# Designing a minibinder for a methyltransferase surface

A tryptophan sits on a helix of ribosomal RNA large subunit methyltransferase H from Cyanophyceae, amid hydrophobic and charged side chains. This is the site addressed here by a 64-residue minibinder. All structures and outcomes are computed rather than measured, with each swap's effect judged from a model of the interface.

Target sequence: MAQSFPKVKIIAVGKVKKSWLKEGIALYAKRLPEIEMVEIKDSNKENEADKLLSLISAQDRLVVMAEYGKAYDSIAFANWLGREAFGTLVLFIGGPEGIGDRLRSHQSISLSAMTFPHEIARLVLLEQLYRAKTILNNGSYHK

Starting binder: HETADEKHERLYKEMREDFEEFAREARKEGGKGVEKKLKEYKDFLEELMKELREEIYAEARRNQ

Co-folded model of the target and the binder:
Amino acid sequence: MAQSFPKVKIIAVGKVKKSWLKEGIALYAKRLPEIEMVEIKDSNKENEADKLLSLISAQDRLVVMAEYGKAYDSIAFANWLGREAFGTLVLFIGGPEGIGDRLRSHQSISLSAMTFPHEIARLVLLEQLYRAKTILNNGSYHK
Amino acid sequence: HETADEKHERLYKEMREDFEEFAREARKEGGKGVEKKLKEYKDFLEELMKELREEIYAEARRNQ
């Protein structure tokens, strides 16, 4: 079974306002044509969950980025991404209130054991996705 | 037009300012182990900025 970096839709709550974050995101996004980024309006975690669910189809594989989620090292994360699956992989980053209760039953991944501002999570996810892509392609970035 | 060095220094300074603001708020809330958690977060940001620096220079080389 061939492993390859998948098409990914990142759905994230709120705008990234800080210049260094926006520019960092842009740098990695240029290397990740497989990634589509969709932004939903910041509101409350239950409204955000409703909006998220309206944007995905039954065939999509939704994974929530949350502190309570499973932690992966870079190699394990790359291997997890490289597994063949139907539908689009959707990675959700919640807003300041966190993850709505309706989403607790979905698969979850932790970006870090440490809590940091939700705005930084978007840059962190892109860096981790790029690192995973280079691992799957035997690139040198990881090292 | 901004050089790669100038861009890196500007982004690094902005990241450090954001960290210091976050750290002030976290210390105000307090809690056990806050200094250890802040050090781990700072080290994480420093490493992330090293990766960003490499991408800034790589982009600059492509545009020459």

The binder's first helix runs past that tryptophan, Trp20, and the target's Lys18 and Glu23. Its second helix stretches from the target's Phe116 loop to the target's Lys30 and Arg31. Every swap is in the binder, and each candidate is compared with its parent, the best design so far.

## The basic patch and the second helix

Q: Binder Ala58 grazes target Arg31, while Glu59 rests on target Leu27 and forms a salt bridge with Lys30. What does p.Ala58Glu+p.Glu59Asp do?

A: The pair is predicted to stabilize the complex, and this candidate becomes the parent. Glu58 still only grazes target Arg31, but Asp59 keeps the Leu27 contact and bridges both Lys30 and Arg31. The shorter acid may fit better between these positive charges, although neither swap is tested alone.

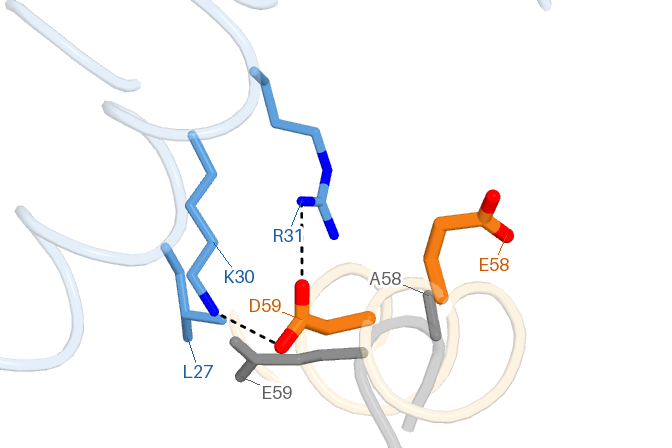
The swaps p.Ala58Glu+p.Glu59Asp beside target Leu27, Lys30 and Arg31, with old side chains gray, new ones orange and target residues blue. These views use one predicted model apiece and draw its polar contacts as dashes; the discussion ignores those that don't recur across predictions.

Q: Binder Leu48 touches target Trp20, Ile120, Leu123 and Glu127. Binder Glu55 lies against target Tyr28, Tyr130 and Tyr141, with a salt bridge and a backbone hydrogen bond to Arg31. What follows from p.Leu48Phe+p.Glu55Lys?

A: Predicted stability is about the same, so the parent stays. Phe48 trades target Trp20 and Ile120 for Tyr28. Lys55 keeps the backbone bond, while binder Glu58 takes up a salt bridge to target Arg31. Gains and losses may cancel.

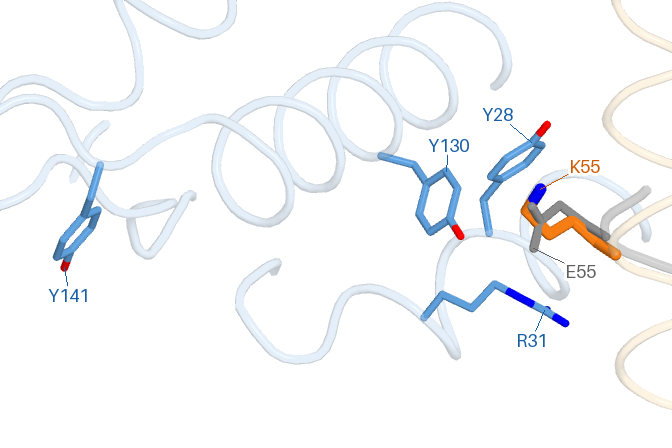
The swap p.Glu55Lys among target Tyr28, Arg31, Tyr130 and Tyr141.

Q: Binder Phe44 covers target Met114, Phe116 and Val124, a turn away from where Leu48 meets target Trp20, Ile120, Leu123 and Glu127. How does p.Phe44Gln+p.Leu48Met fare?

A: It is predicted to destabilize the complex. Gln44 only brushes target Val124 and Gln128, and Met48 retains just Trp20 and Leu123. Poorer coverage of this hydrophobic surface is the likely cost.

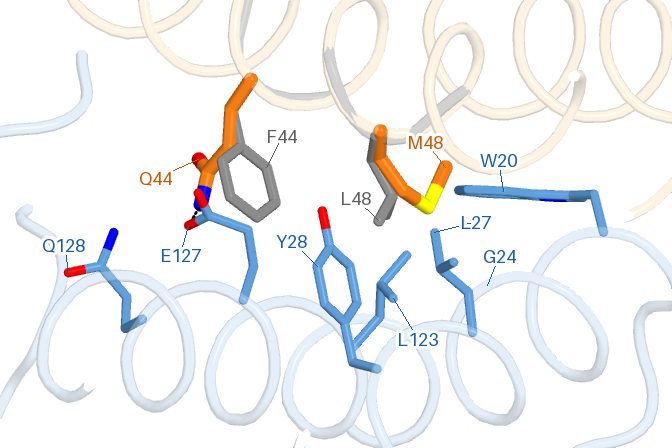
The swaps p.Phe44Gln+p.Leu48Met near target Trp20, Leu123, Glu127 and Gln128, with the old binder laid onto the new pose.

## Around target Trp20 and its helix

Q: On the first helix, binder Asp18 lies against target Lys18, pairs with its charge and hydrogen-bonds to Trp20. What happens with p.Asp18Leu?

A: This single swap is predicted to destabilize the complex severely, and the binder can no longer be placed reliably. Leucine is similar in size but can form neither polar interaction, which suggests that they help anchor the helix.

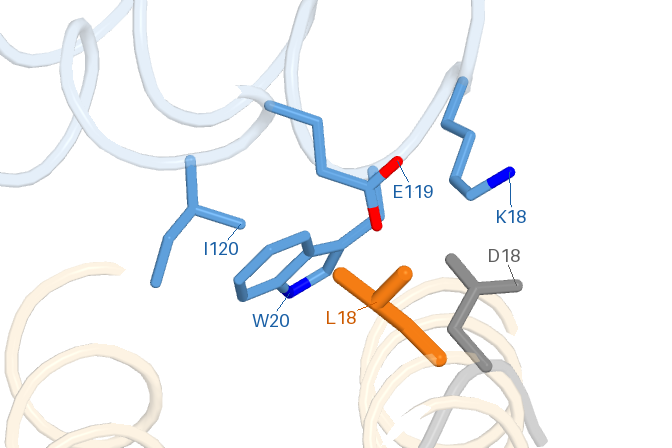
The swap p.Asp18Leu with target Lys18, Trp20, Glu119 and Ile120.

Q: Binder Arg10 forms a salt bridge with target Glu23, and Leu11 touches target Trp20 and Glu23. On the second helix, Leu52 meets target Gly24, Tyr28 and Leu123. What is the effect of p.Arg10Asn+p.Leu11Lys+p.Leu52Thr?

A: Strong destabilization is predicted, with no dependable pose from which to read contacts. Removing a charge pair and two hydrophobic side chains together probably costs too much, but their shares cannot be separated.

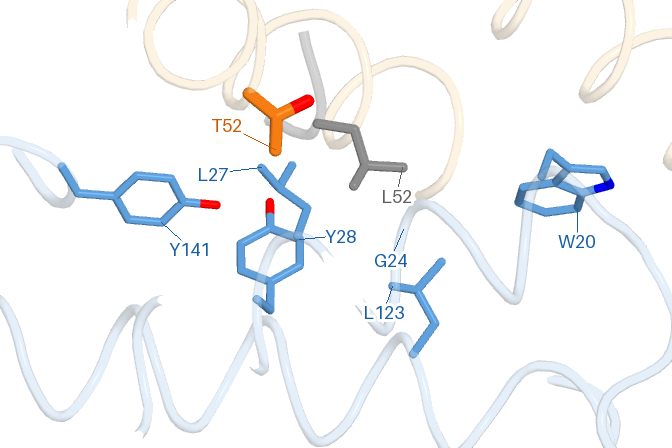
The swap p.Leu52Thr near target Trp20, Gly24, Tyr28 and Leu123.

Q: Binder Leu52 sits over target Gly24, Tyr28 and Leu123, and binder Arg62 is near the like charge of target Arg31. What about p.Leu52Tyr+p.Arg62Glu?

A: This candidate is predicted to destabilize the complex. Tyr52 hydrogen-bonds to the backbone of target Gly24 and contacts Leu27 and Tyr28, while Glu62 pairs with target Arg31. These attractive contacts do not explain the result. The loss of the Leu123 contact, or of binder Glu55's backbone bond to target Arg31, may outweigh them.

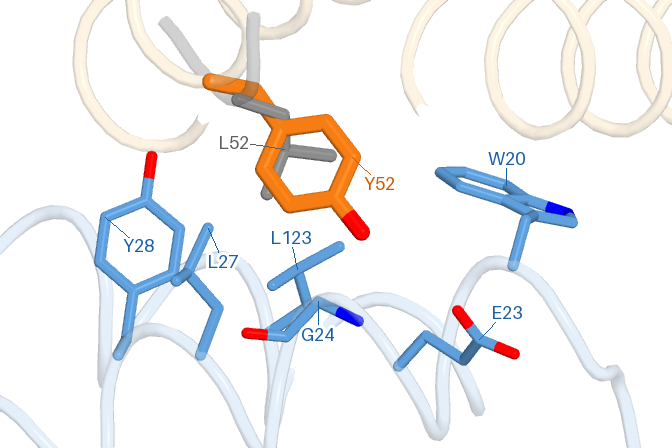
The swap p.Leu52Tyr beside target Gly24, Leu27, Tyr28 and Leu123.

Q: Binder Leu11 and Met15 both lean on target Trp20, with Leu11 also reaching target Glu23. What does p.Leu11Lys+p.Met15Phe bring?

A: It is predicted to destabilize the complex greatly, leaving the binder's position uncertain. Both candidates carrying Lys11 behave this way, so a charge here may suit the tryptophan poorly, though Phe15 could contribute.

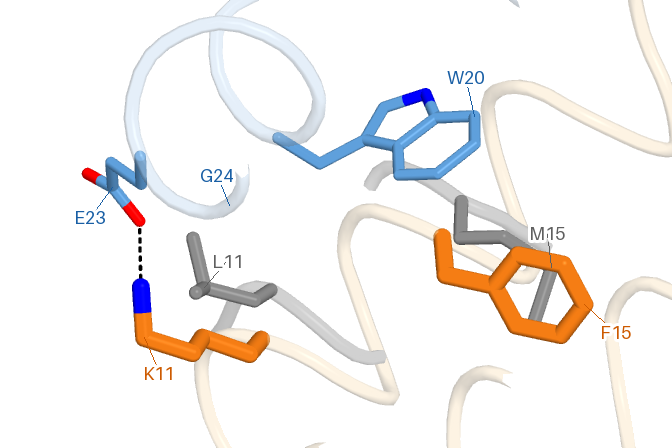
The swaps p.Leu11Lys+p.Met15Phe with target Trp20, Glu23 and Gly24.

## Across the site, from the loops to the basic patch

Q: Binder Phe22 rests on target Pro117, while Asp59 touches target Leu27 and bridges Lys30 and Arg31. How does p.Phe22Ile+p.Asp59Leu compare?

A: The prediction is a large destabilization. Ile22 still reaches the proline, but Leu59 makes no lasting contact, and binder Glu55 loses its backbone bond to target Arg31. The missing salt bridges are a plausible cause, although the lost ring may also matter.

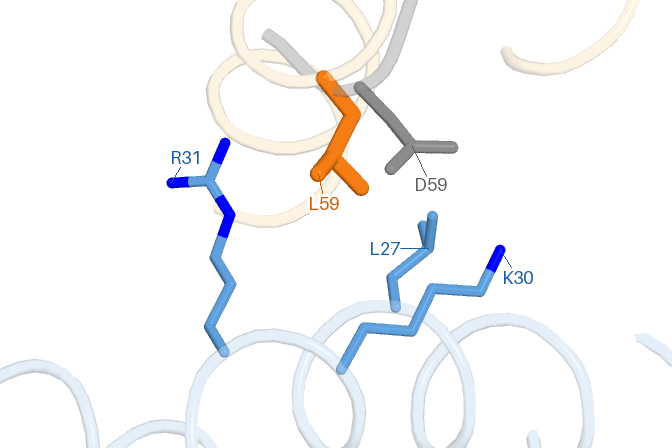
The swap p.Asp59Leu near target Leu27, Lys30 and Arg31.

Q: Binder Lys7 pairs with target Glu23. Binder Glu14 and Met15 flank target Trp20, and Glu14 hydrogen-bonds to its backbone. What comes of p.Lys7Met+p.Glu14Gln+p.Met15Ile?

A: Together they are predicted to destabilize the complex. Met7 touches target Glu23 without a salt bridge. Gln14 and Ile15 stay against target Trp20, but Gln14 bonds to target Ser19 instead. Binder Met49 also leaves the tryptophan, so the altered polar contacts may shift both helices.

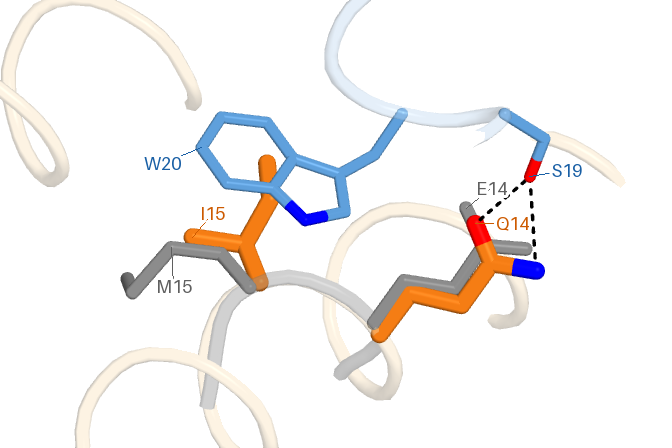
The swaps p.Glu14Gln+p.Met15Ile beside target Ser19 and Trp20.

Q: Binder Met15 touches target Trp20, Glu54 pairs with target Lys143, and Glu55 bonds to target Arg31 amid the tyrosines. What does p.Met15Glu+p.Glu54Trp+p.Glu55Tyr do?

A: A less stable complex is predicted. Glu15 remains on target Trp20, and Trp54 finds no steady partner. Tyr55 contacts target Leu27, Tyr28, Arg31 and Tyr130 but lacks the backbone bond. That loss, or the new charge against the tryptophan, may be responsible.

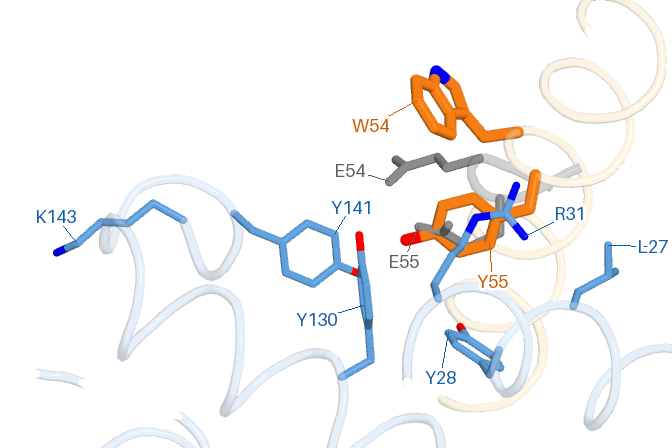
The swaps p.Glu54Trp+p.Glu55Tyr near target Tyr28, Arg31, Tyr130 and Lys143.

Q: The parent still has Lys7 paired with target Glu23, and Glu14 and Met15 against target Trp20. What is expected of p.Lys7Phe+p.Glu14Met+p.Met15Thr?

A: These swaps are predicted to destabilize the complex sharply. Each new side chain touches the same partner as before, but the salt bridge and the bond to the tryptophan's backbone disappear. Packing alone apparently cannot replace them.

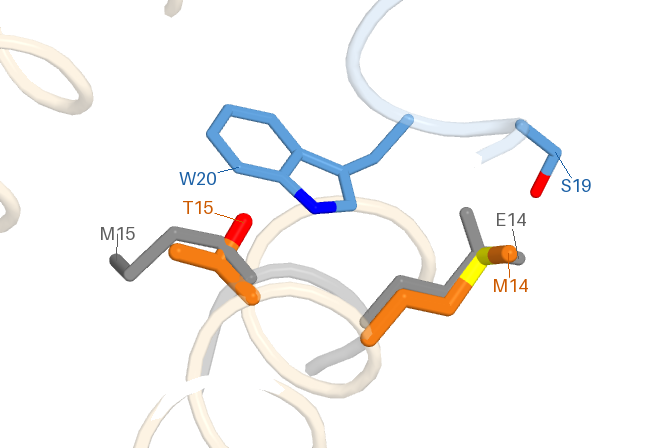
The swaps p.Glu14Met+p.Met15Thr with target Ser19 and Trp20.

Q: Binder Leu11 contacts target Trp20 and Glu23, and Asp18 bonds to target Lys18 and Trp20. How does p.Leu11Glu+p.Asp18Asn turn out?

A: The complex is predicted to be far less stable, and no trustworthy pose emerges. Asn18 keeps aspartate's shape without its charge, while Glu11 would put an acid near target Glu23. Either change could account for the result.

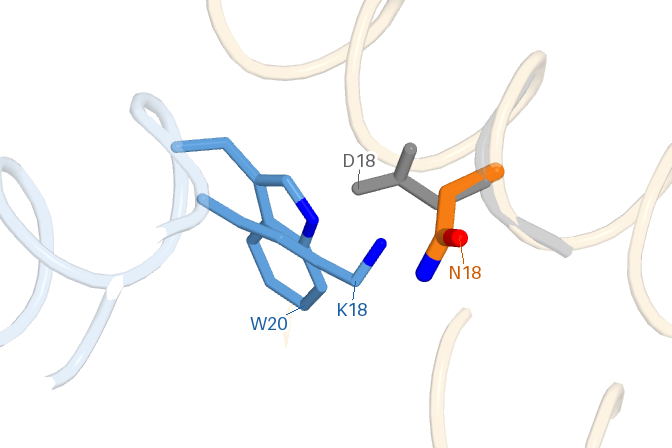
The swap p.Asp18Asn beside target Lys18 and Trp20, with the candidate laid onto the earlier design's pose.

## The second helix and the target's tyrosines

Q: Binder Tyr41 lies on target Phe116 and Pro117, and Leu45 on target Trp20. Binder Glu51, near the like charge of target Glu127, pairs with Arg131 and hydrogen-bonds to Tyr141. What follows from p.Tyr41Ile+p.Leu45Trp+p.Glu51Tyr?

A: The combination is predicted to destabilize the complex. Trp45 reaches target Trp20 and Ile120, and Tyr51 lies against target Glu127 and hydrogen-bonds to Arg131, but Ile41 scarcely meets target Phe116. Added bulk elsewhere may not make up for uncovering the loop.

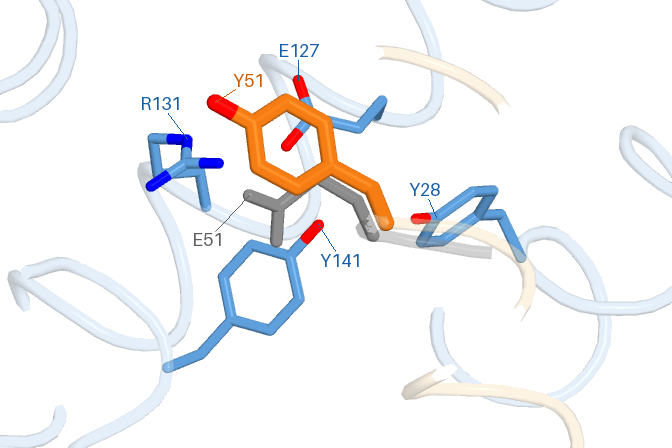
The swap p.Glu51Tyr among target Tyr28, Glu127, Arg131 and Tyr141.

Q: Binder Glu55 touches target Tyr28, Tyr130 and Tyr141, with a salt bridge and a backbone bond to Arg31. What happens with p.Glu55Val?

A: Valine is predicted to stabilize the complex, and this candidate becomes the parent. Val55 keeps the backbone bond and nestles against target Leu27, Tyr28, Arg31 and Tyr141, while binder Tyr41 picks up target Met114. Packing seems to matter more here than the salt bridge.

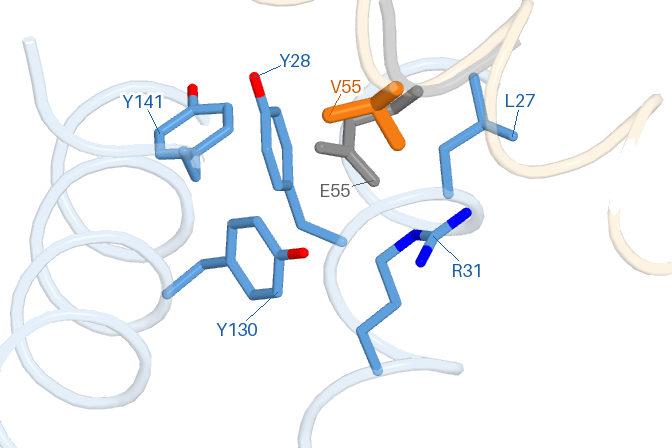
The swap p.Glu55Val with target Leu27, Tyr28, Arg31, Tyr130 and Tyr141.

Q: Binder Glu9, on the first helix, has no steady partner. Glu54 pairs with target Lys143, and Val55 touches target Leu27, Tyr28, Arg31 and Tyr141. What does p.Glu9Gln+p.Glu54Lys+p.Val55Arg do?

A: The three swaps are predicted to stabilize the complex, and all are carried forward. Gln9 and Lys54 make no lasting contact. Arg55 keeps the backbone bond, lies along target Leu27, Tyr28, Arg31 and Tyr130, and hydrogen-bonds to Tyr28. This may outweigh repulsion from Arg31, though no swap can be credited alone.

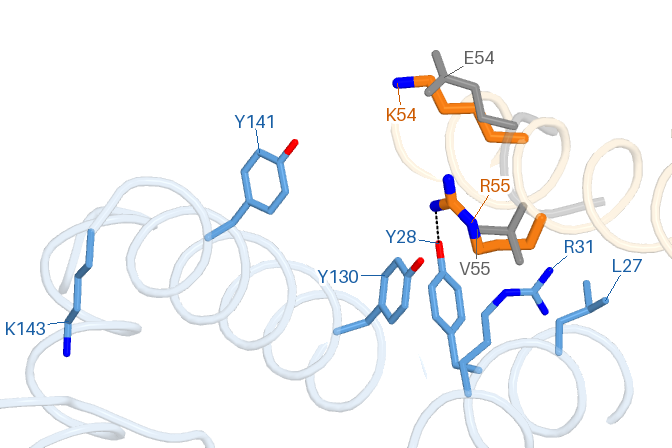
The swaps p.Glu54Lys+p.Val55Arg near target Tyr28, Arg31, Tyr130 and Lys143.

Q: Binder Met15 rests on target Trp20, and Glu51 now presses against the like charge of target Glu127. How does p.Met15Ser+p.Glu51Gly fare?

A: Predicted stability is essentially unchanged, and the parent is kept. Ser15 still touches target Trp20, and Gly51 makes a backbone hydrogen bond to target Tyr28. Neither old side chain appears essential, although relief of repulsion could mask lost packing.

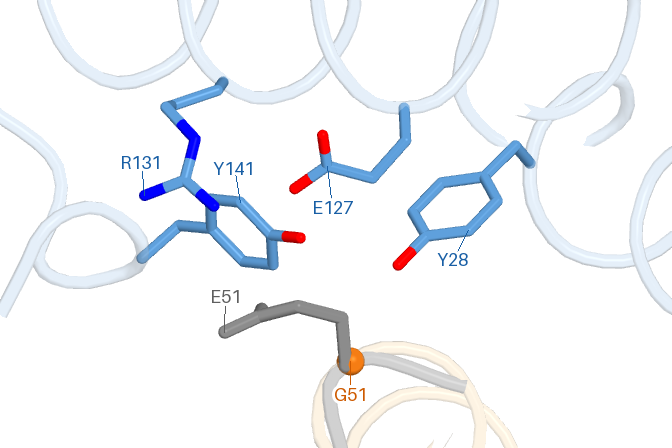
The swap p.Glu51Gly beside target Tyr28, Glu127, Arg131 and Tyr141.

## The whole interface

The best design overall carries p.Glu9Gln+p.Glu54Lys+p.Glu55Arg+p.Ala58Glu+p.Glu59Asp. Its interface is modelled with confidence, and its complex is predicted to be far more stable than the starting one.

Final binder: HETADEKHQRLYKEMREDFEEFAREARKEGGKGVEKKLKEYKDFLEELMKELRKRIYEDARRNQ

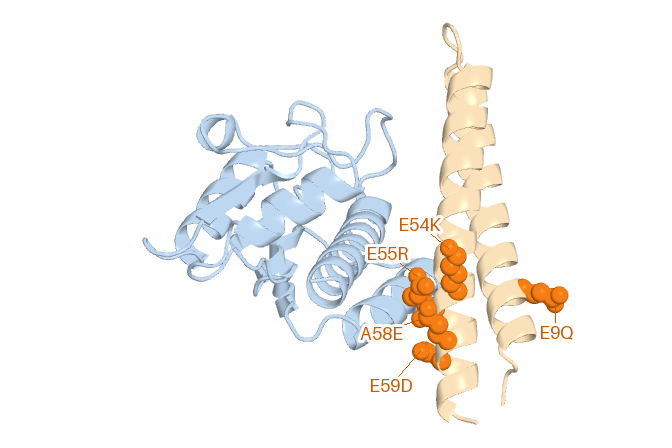
The final complex, with the target pale blue, the binder pale orange and side chains that differ from the start as orange spheres.

On the binder's first helix, the predictions most clearly favor Asp18, which engages target Lys18 and Trp20. Combined swaps also support keeping Leu11 against the tryptophan, Glu14 bonded to its backbone, and positive charges at positions 7 and 10 facing target Glu23.

On the second helix, they favor aromatic residues at 41 and 44 over the target's Phe116 loop, and leucines at 48 and 52 in the hydrophobic center. Position 55 suits valine or arginine, packed against target Tyr28 with the backbone bond to Arg31 intact. Acids at 58 and 59 complement the target's Lys30 and Arg31 patch.

The predictions argue against a charge at binder position 11, against shrinking the aromatic residues over the loop, and against hydrophobic replacements for the acids at 14, 18 and 59, with only position 18 tested on its own.